Mutating a minibinder against a DUF4183 domain

The binder covered a patch of beta strands and neighbouring loops on a DUF4183 domain-containing protein from Bacillales. This surface mixed aromatic and aliphatic side chains with polar and charged ones. All structures and binding effects described here were model predictions, not experimental findings.

Target sequence: MPIIHRYFYIVTADLDLTNGVTLPATLFWNDNADNITEFTLFSPNGYVNLYINAVMQEGGIYTITPAALTIVPYNATLYRGTPIIIESLGFMTN

Starting binder: FILNFERYKSDEEVTSLGASSARIILKIQGKKGLKAALDTLKANAEHFKREGSKAYRPVLLFVEAYERILREADQ

The two are predicted to dock like this:
């Protein structure tokens, strides 16, 4: 049975992605609407999905650590009000 | 904003994710915050529709989920 953790952030001020952006985990809220301090990650026995504006993003445009989500440089702006969602999936094998 | 679209999710899964997102925003920022986020999603949906982007469908599903949660909050 997979373990799923979801983390929710709404962009509070326009984010210029020209030089990339790093979003600390402390900006995010879990499914219980609790502010978190770290993402729970299950690599290598799991994976992460990233959604920006409801659209799942390929893994090559971001990296994630327990402390932060980093999005690579891109010629675009994420406007205030943009939902960003992280879905961290893990599998219990033992 | 879409960099790439790489993985299929069902409309039901997308709608469920959207509804969860709306409920979190409602709890944290109230109806005013949810309305502001909904307005942003609507603008993005129109942008994707004009561009013929495949992102239009999932954004539209989020818009519909946000509208439903906002209507429920007005009850």
């Amino acid at each position: 049975m997979p373990i799923i953790h979801r983390y929710f952030y709404i962009v509070t001020a326009d984010l210029d992605l020209t030089n990339g952006v790093t979003l600390p985990a402390t900006l995010f809220w879990n499914d219980n609407a609790d502010n978190i301090t770290e993402f729970t990650l299950f690599s290598p026995n799991g994976y992460v999905n990233l959604y920006i504006n409801a659209v799942m993003q390929e893994g090559g445009i971001y990296t994630i650590t327990p402390a932060a989500l980093t999005i690579v440089p891109y010629n675009a702006t994420l406007y205030r009000g943009t939902p960003i969602i992280i879905e961290s999936l893990g599998f219990m094998t033992n | 904003f879409i960099l790439n679209f790489e993985r299929y999710k069902s409309d039901e899964e997308v709608t469920s994710l959207g509804a969860s997102s709306a409920r979190i925003i409602l709890k944290i920022q109230g109806k005013k915050g949810l309305k502001a986020a909904l307005d942003t999603l609507k603008a993005n949906a129109e942008h994707f529709k004009r561009e013929g982007s495949k992102a239009y469908r999932p954004v539209l599903l989020f818009v519909e989920a946000y509208e439903r949660i906002l209507r429920e909050a007005d009850q």

The binder had 75 residues, arranged as an N-terminal loop followed by three helices. Each round mutated the current lead, meaning the best design so far, and the variant was compared with it.

Round 1. The predicted affinity of the K9R, T40I variant, set against the starting design, came out behind. In the binder's N-terminal loop, R9 kept the lysine's salt bridge to target E87 and its packing on Y51, adding a hydrogen bond to Y51 and contact with M56. On helix 2, I40 still touched target G81 but lacked the hydroxyl to hydrogen bond with the R80 backbone. That lost bond was a possible cause, though the mutations were not separated.

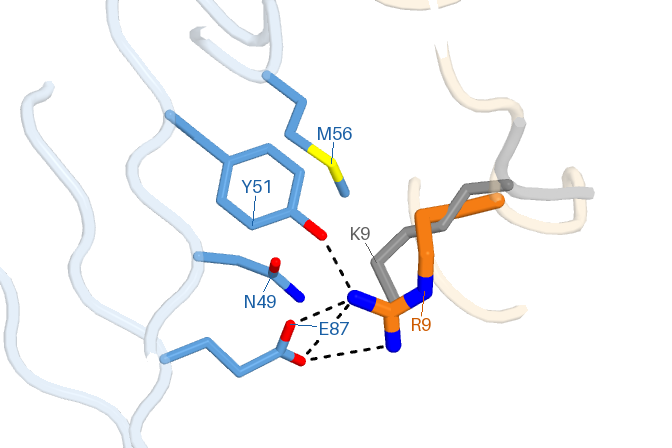
K9R beside target N49, Y51, M56 and E87, with the old side chain in gray, the new one in orange and target residues in blue. Dashes in these pictures mark polar contacts in a single prediction; the discussion ignores those that don't recur across predictions.

Round 2. Variant I24V, modelled against the target, showed a loss in affinity. On helix 1, valine met target F8, D31 and A33, just as isoleucine had. The contacts alone did not explain the loss, but a side chain one carbon smaller may have filled the space less snugly.

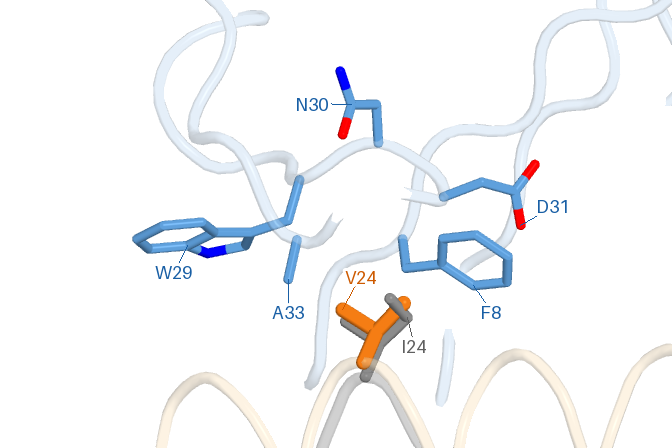
I24V among target F8, W29, D31 and A33.

Round 3. When I25K was made in this binder, predicted binding went down sharply. I25, on helix 1, had rested against target I10, and the lysine variant could not be placed reliably. Pressing a charge against a hydrophobic side chain probably carried a heavy cost.

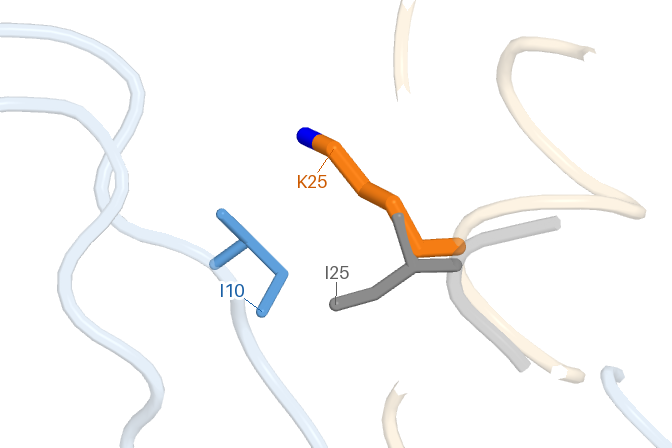
I25K next to target I10.

Round 4. For T40N with P58I, the direction of predicted binding was upward. On helix 2, N40 gave up the threonine's hydrogen bond to the target R80 backbone and lay against R80 and G81. On helix 3, I58 kept the proline's contact with target A54 and also reached V55. Binder N44 gained a hydrogen bond to target T82, and binder H47 met target Y79. Wider hydrophobic contact or a more regular helix without proline could have helped, but neither mutation could be credited alone. Both were carried into the current lead.

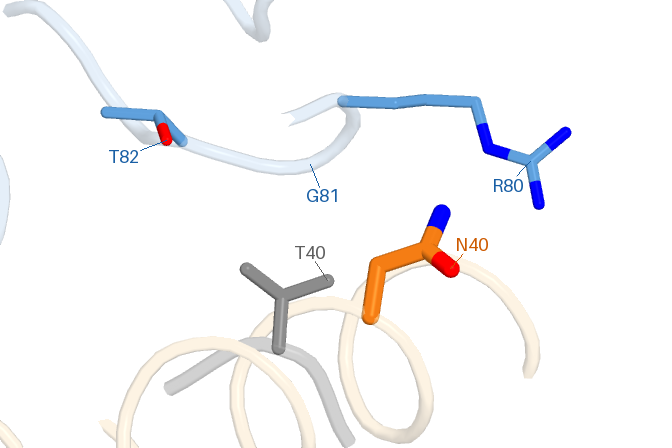
T40N beside target R80, G81 and T82.

Round 5. The computed affinity of the L17K variant came out far behind the current lead. Binder L17, on helix 1, had nestled against target R6, Y51 and I85, whereas the lysine version had no dependable binding position. A positive charge was probably ill suited to a largely nonpolar site bordered by arginine.

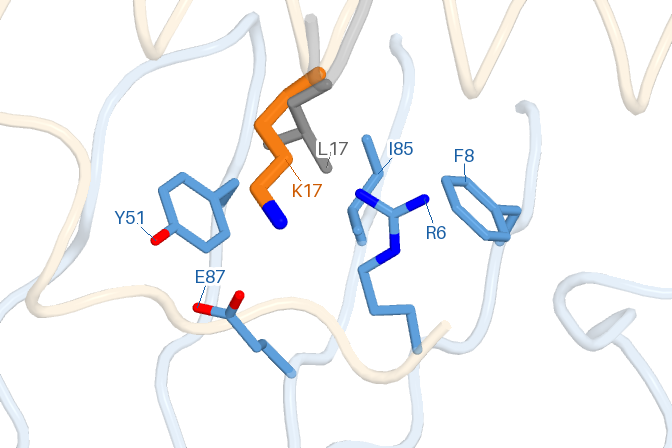
L17K laid onto the earlier design's pose, near target R6, F8, Y51, I85 and E87.

Round 6. Variant S20I, I28A showed a large loss in predicted affinity. Both positions lay on helix 1. I20 still touched target F8 but could not make the serine's hydrogen bond to R6, while the smaller A28 kept target W29 and lost A33. Either the missing bond or the thinner packing could have been responsible.

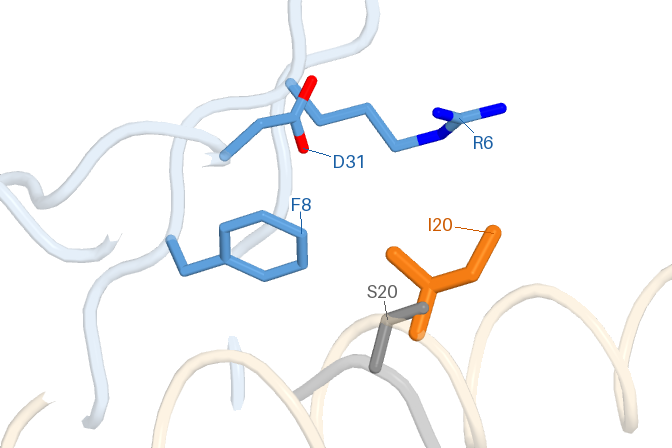
S20I near target R6, F8 and D31.

Round 7. With F1L and F62R, expected binding dropped steeply. In the current lead, the backbone of binder F1, at the tip of the N-terminal loop, hydrogen bonded to target Y74, and F62 on helix 3 covered target A54, P83 and I85. The variant's placement was too uncertain to read contacts from. Arginine on that nonpolar patch seemed the likelier problem, although F1L may have contributed.

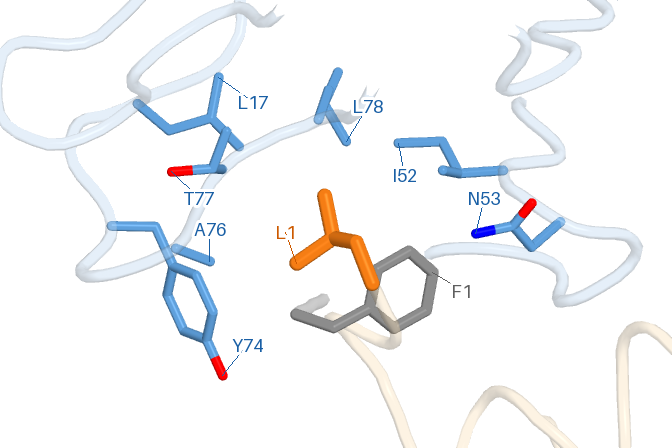
F1L with target L17, I52, Y74 and L78.

Round 8. For I2Y, predicted binding moved in no clear direction. In the binder's N-terminal loop, I2 had leaned on target I61 and Y74, while the tyrosine found no lasting partner. Those contacts apparently added little, and the current lead stayed.

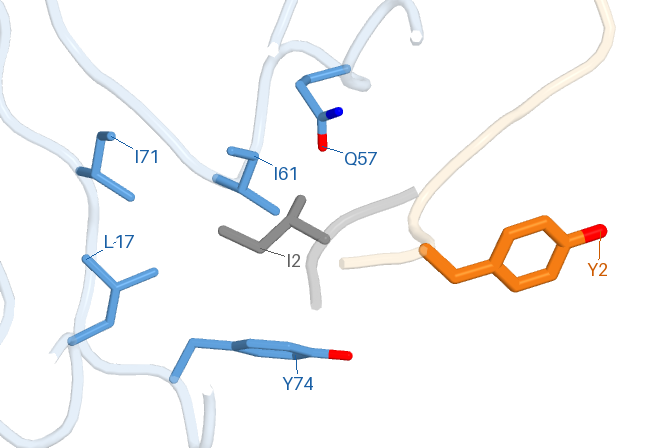
I2Y near target L17, Q57, I61, I71 and Y74.

Round 9. The modelled affinity of the K9N variant came out about even with the current lead. The short, neutral asparagine lost the loop's salt bridge to target E87 and only grazed Y51 and M56, where lysine had packed. The mutation was not kept, but it suggested the salt bridge was dispensable, as such pairs often are when water competes for the charges.

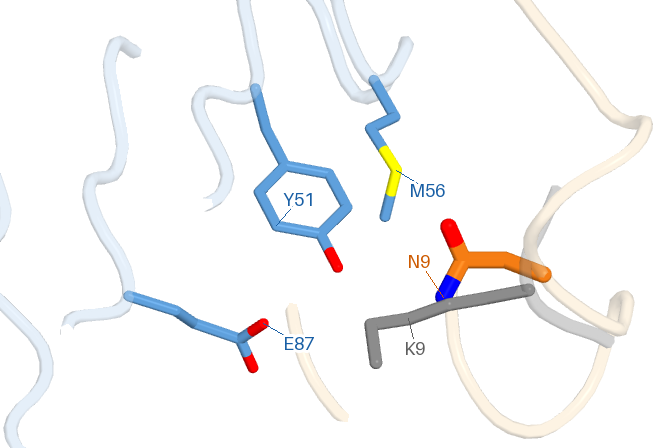
K9N beside target Y51, M56 and E87.

Round 10. Variant L3H, N44F showed essentially no change in predicted affinity. In the binder's loop, L3 had touched target V55 and made a backbone hydrogen bond to Q57, whereas H3 held no stable contact. On helix 2, F44 traded a hydrogen bond to target T82 for packing on N53. The binder shifted, and its N40 formed hydrogen bonds to target N53 and T82, perhaps offsetting the losses. Neither mutation was retained.

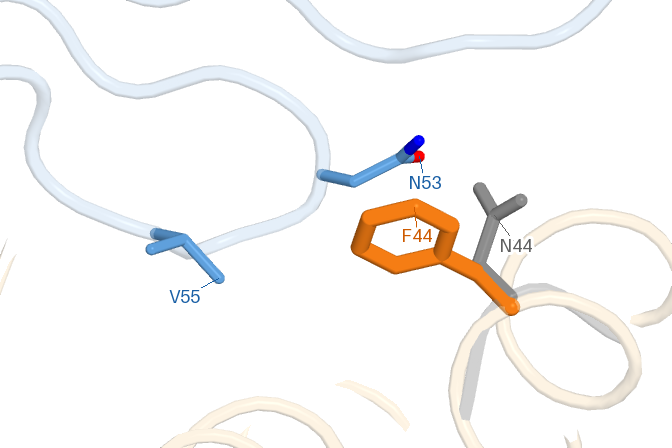
N44F near target N53 and V55, with the old binder laid onto the new pose.

Round 11. When L41Y and F62M were made together, predicted binding fell a long way. On helix 2, Y41 kept the leucine's contact with target P83 and added packing and a hydrogen bond at N53. On helix 3, M62 retained target P83 but lost A54 and I85. The flexible methionine may have been a poor substitute for a broad ring, or the bulky tyrosine may have disturbed the fit.

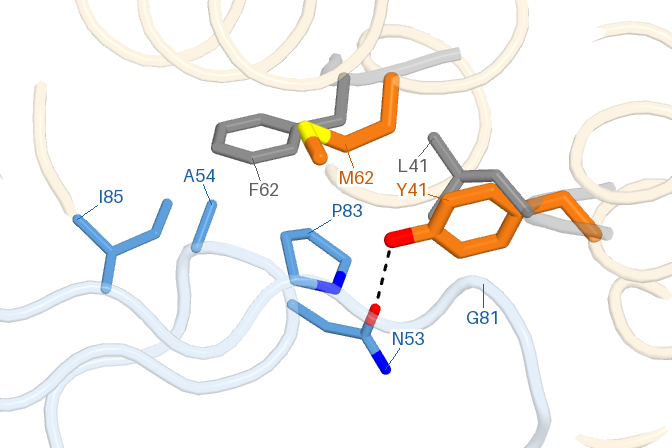
L41Y and F62M among target N53, A54, G81, P83 and I85.

Round 12. For K27N with F62L, the direction of computed binding was steeply downward. K27, on helix 1, had touched target A33, and F62 had covered target A54, P83 and I85. No trustworthy arrangement emerged for the variant. Every replacement of F62 had now accompanied a large predicted loss, which implicated the ring, though always alongside another mutation.

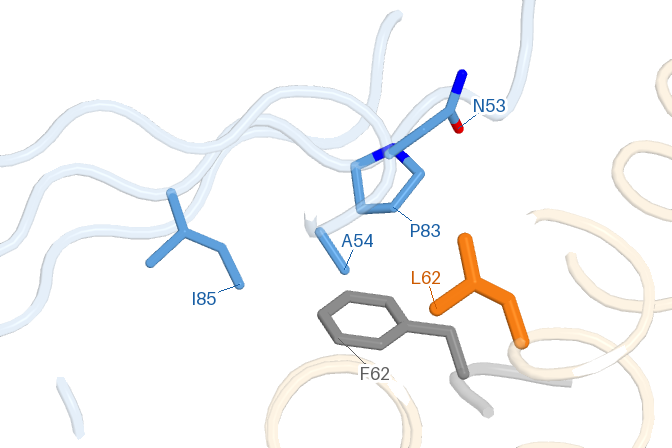
F62L near target N53, A54, P83 and I85.

Round 13. The predicted affinity of the I24F variant came out behind the current lead. The ring on helix 1 kept target F8 and reached Y9, I10 and W29, but left D31 and A33. Since the smaller valine had also fared worse, this site seemed to suit the size and shape of isoleucine.

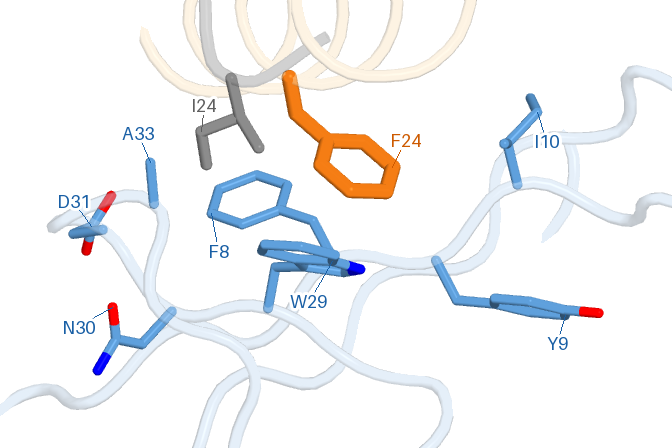
I24F among target F8, Y9, I10, W29, D31 and A33.

Round 14. Variant L17M showed a large loss in modelled affinity. Methionine touched target R6, Y51 and I85, as leucine had, but the binder shifted. Along helix 1, I24 lost target D31 and I28 lost target A33, while S16 and S20 gained hydrogen bonds to target R6 and D31, respectively. Taken with L17K, this suggested that the site needed leucine's branched shape as well as its hydrophobicity.

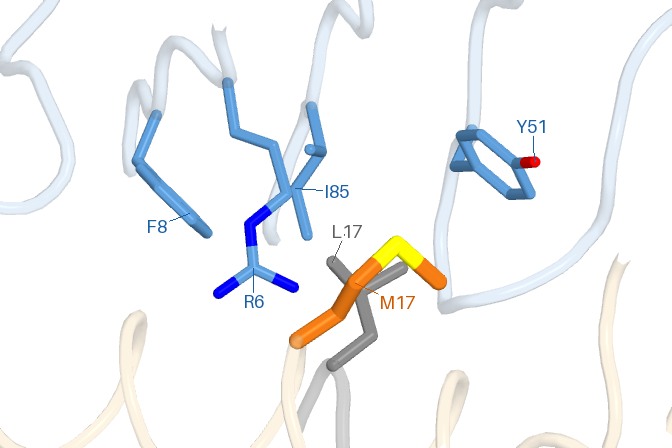
L17M against target R6, F8, Y51 and I85.

Round 15. When A36L was made, predicted binding went up. On helix 2, alanine had made no consistent contact with the target, while leucine reached its R80 and G81. Glycine leaves room for a neighbouring side chain and arginine offers a nonpolar stem, so the gain plausibly came from covering this surface. The binder also shifted, with S21 meeting target I85, Q29 meeting target I10, and N40 making a backbone hydrogen bond to target N53. A36L joined T40N and P58I in the current lead.

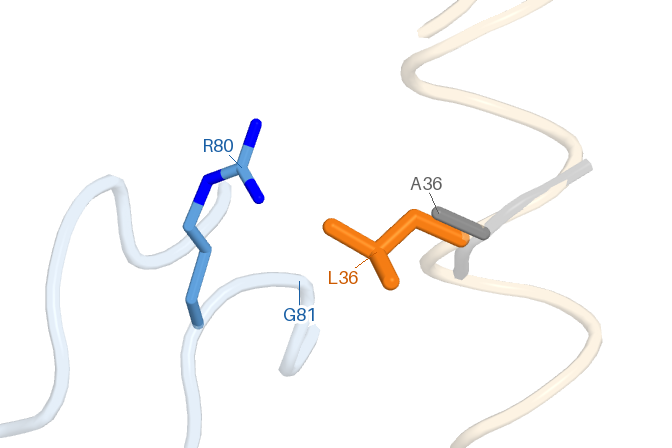
A36L beside target R80 and G81, with the old binder laid onto the new pose.

Round 16. For K9N with I24V, the direction of predicted binding was downward. In the binder's loop, N9 exchanged the salt bridge to target E87 for a hydrogen bond to Y51. On helix 1, V24 kept target F8, D31 and A33, but the binder moved and its S20 lost the hydrogen bond to target R6. The earlier single mutations pointed to I24V as the likelier cause.

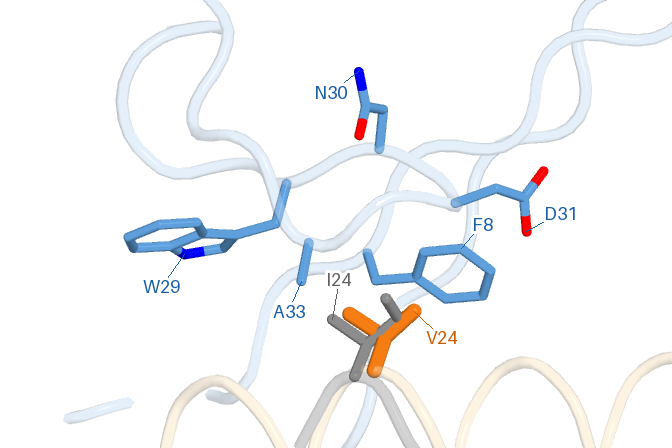
I24V with target F8, W29, N30, D31 and A33.

Round 17. The computed affinity of the L3S, F48L variant came out roughly even. Binder L3, in the loop, had only brushed target G46 and Y47, and serine made no persistent contact. On helix 2, L48 scarcely reached target V55, where phenylalanine had packed. Both positions appeared peripheral, and the current lead was unchanged.

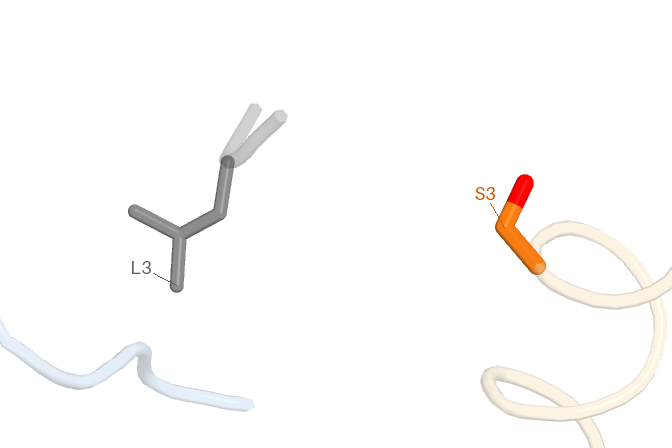
L3S, with the old binder laid onto the new pose and no target residue close enough to be drawn.

The best design overall was the round 15 variant, carrying A36L, T40N and P58I. It was predicted to bind far better than the starting design, with a confidently modelled interface.

Final binder: FILNFERYKSDEEVTSLGASSARIILKIQGKKGLKLALDNLKANAEHFKREGSKAYRIVLLFVEAYERILREADQ

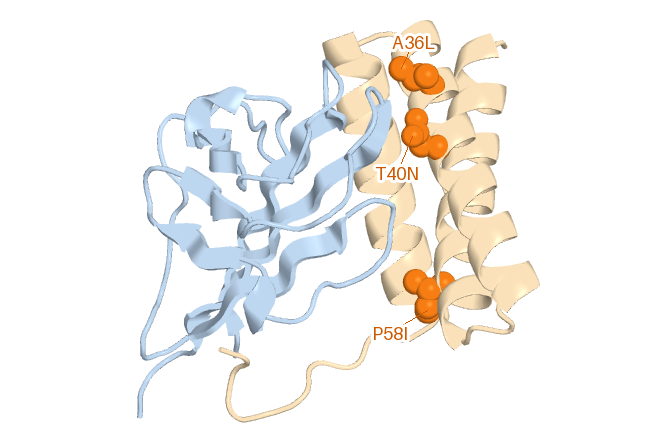
The whole final complex, with the target in pale blue, the binder in pale orange and the side chains that differ from the start as orange spheres.

The predictions favored closely fitted hydrophobic side chains on helix 1: leucine at binder position 17 against target R6, Y51 and I85, isoleucine at 24 against target F8, D31 and A33, and isoleucine at 25 against target I10. Paired mutations gave less certain support for keeping binder S20 bonded to target R6, I28 on target W29, L41 on target P83, and F62 over target A54 and I85.

On helix 2, the predictions favored leucine at binder position 36 to cover target R80 and G81. Binder N40 and I58 were favored as a pair, although I58 was not among the final design's contacts. Binder positions 2, 3, 9, 44 and 48 tolerated the substitutions seen in the neutral rounds. The changes to avoid were lysine at binder positions 17 or 25, altered size or shape at 17 or 24, and probably loss of the aromatic ring at 62.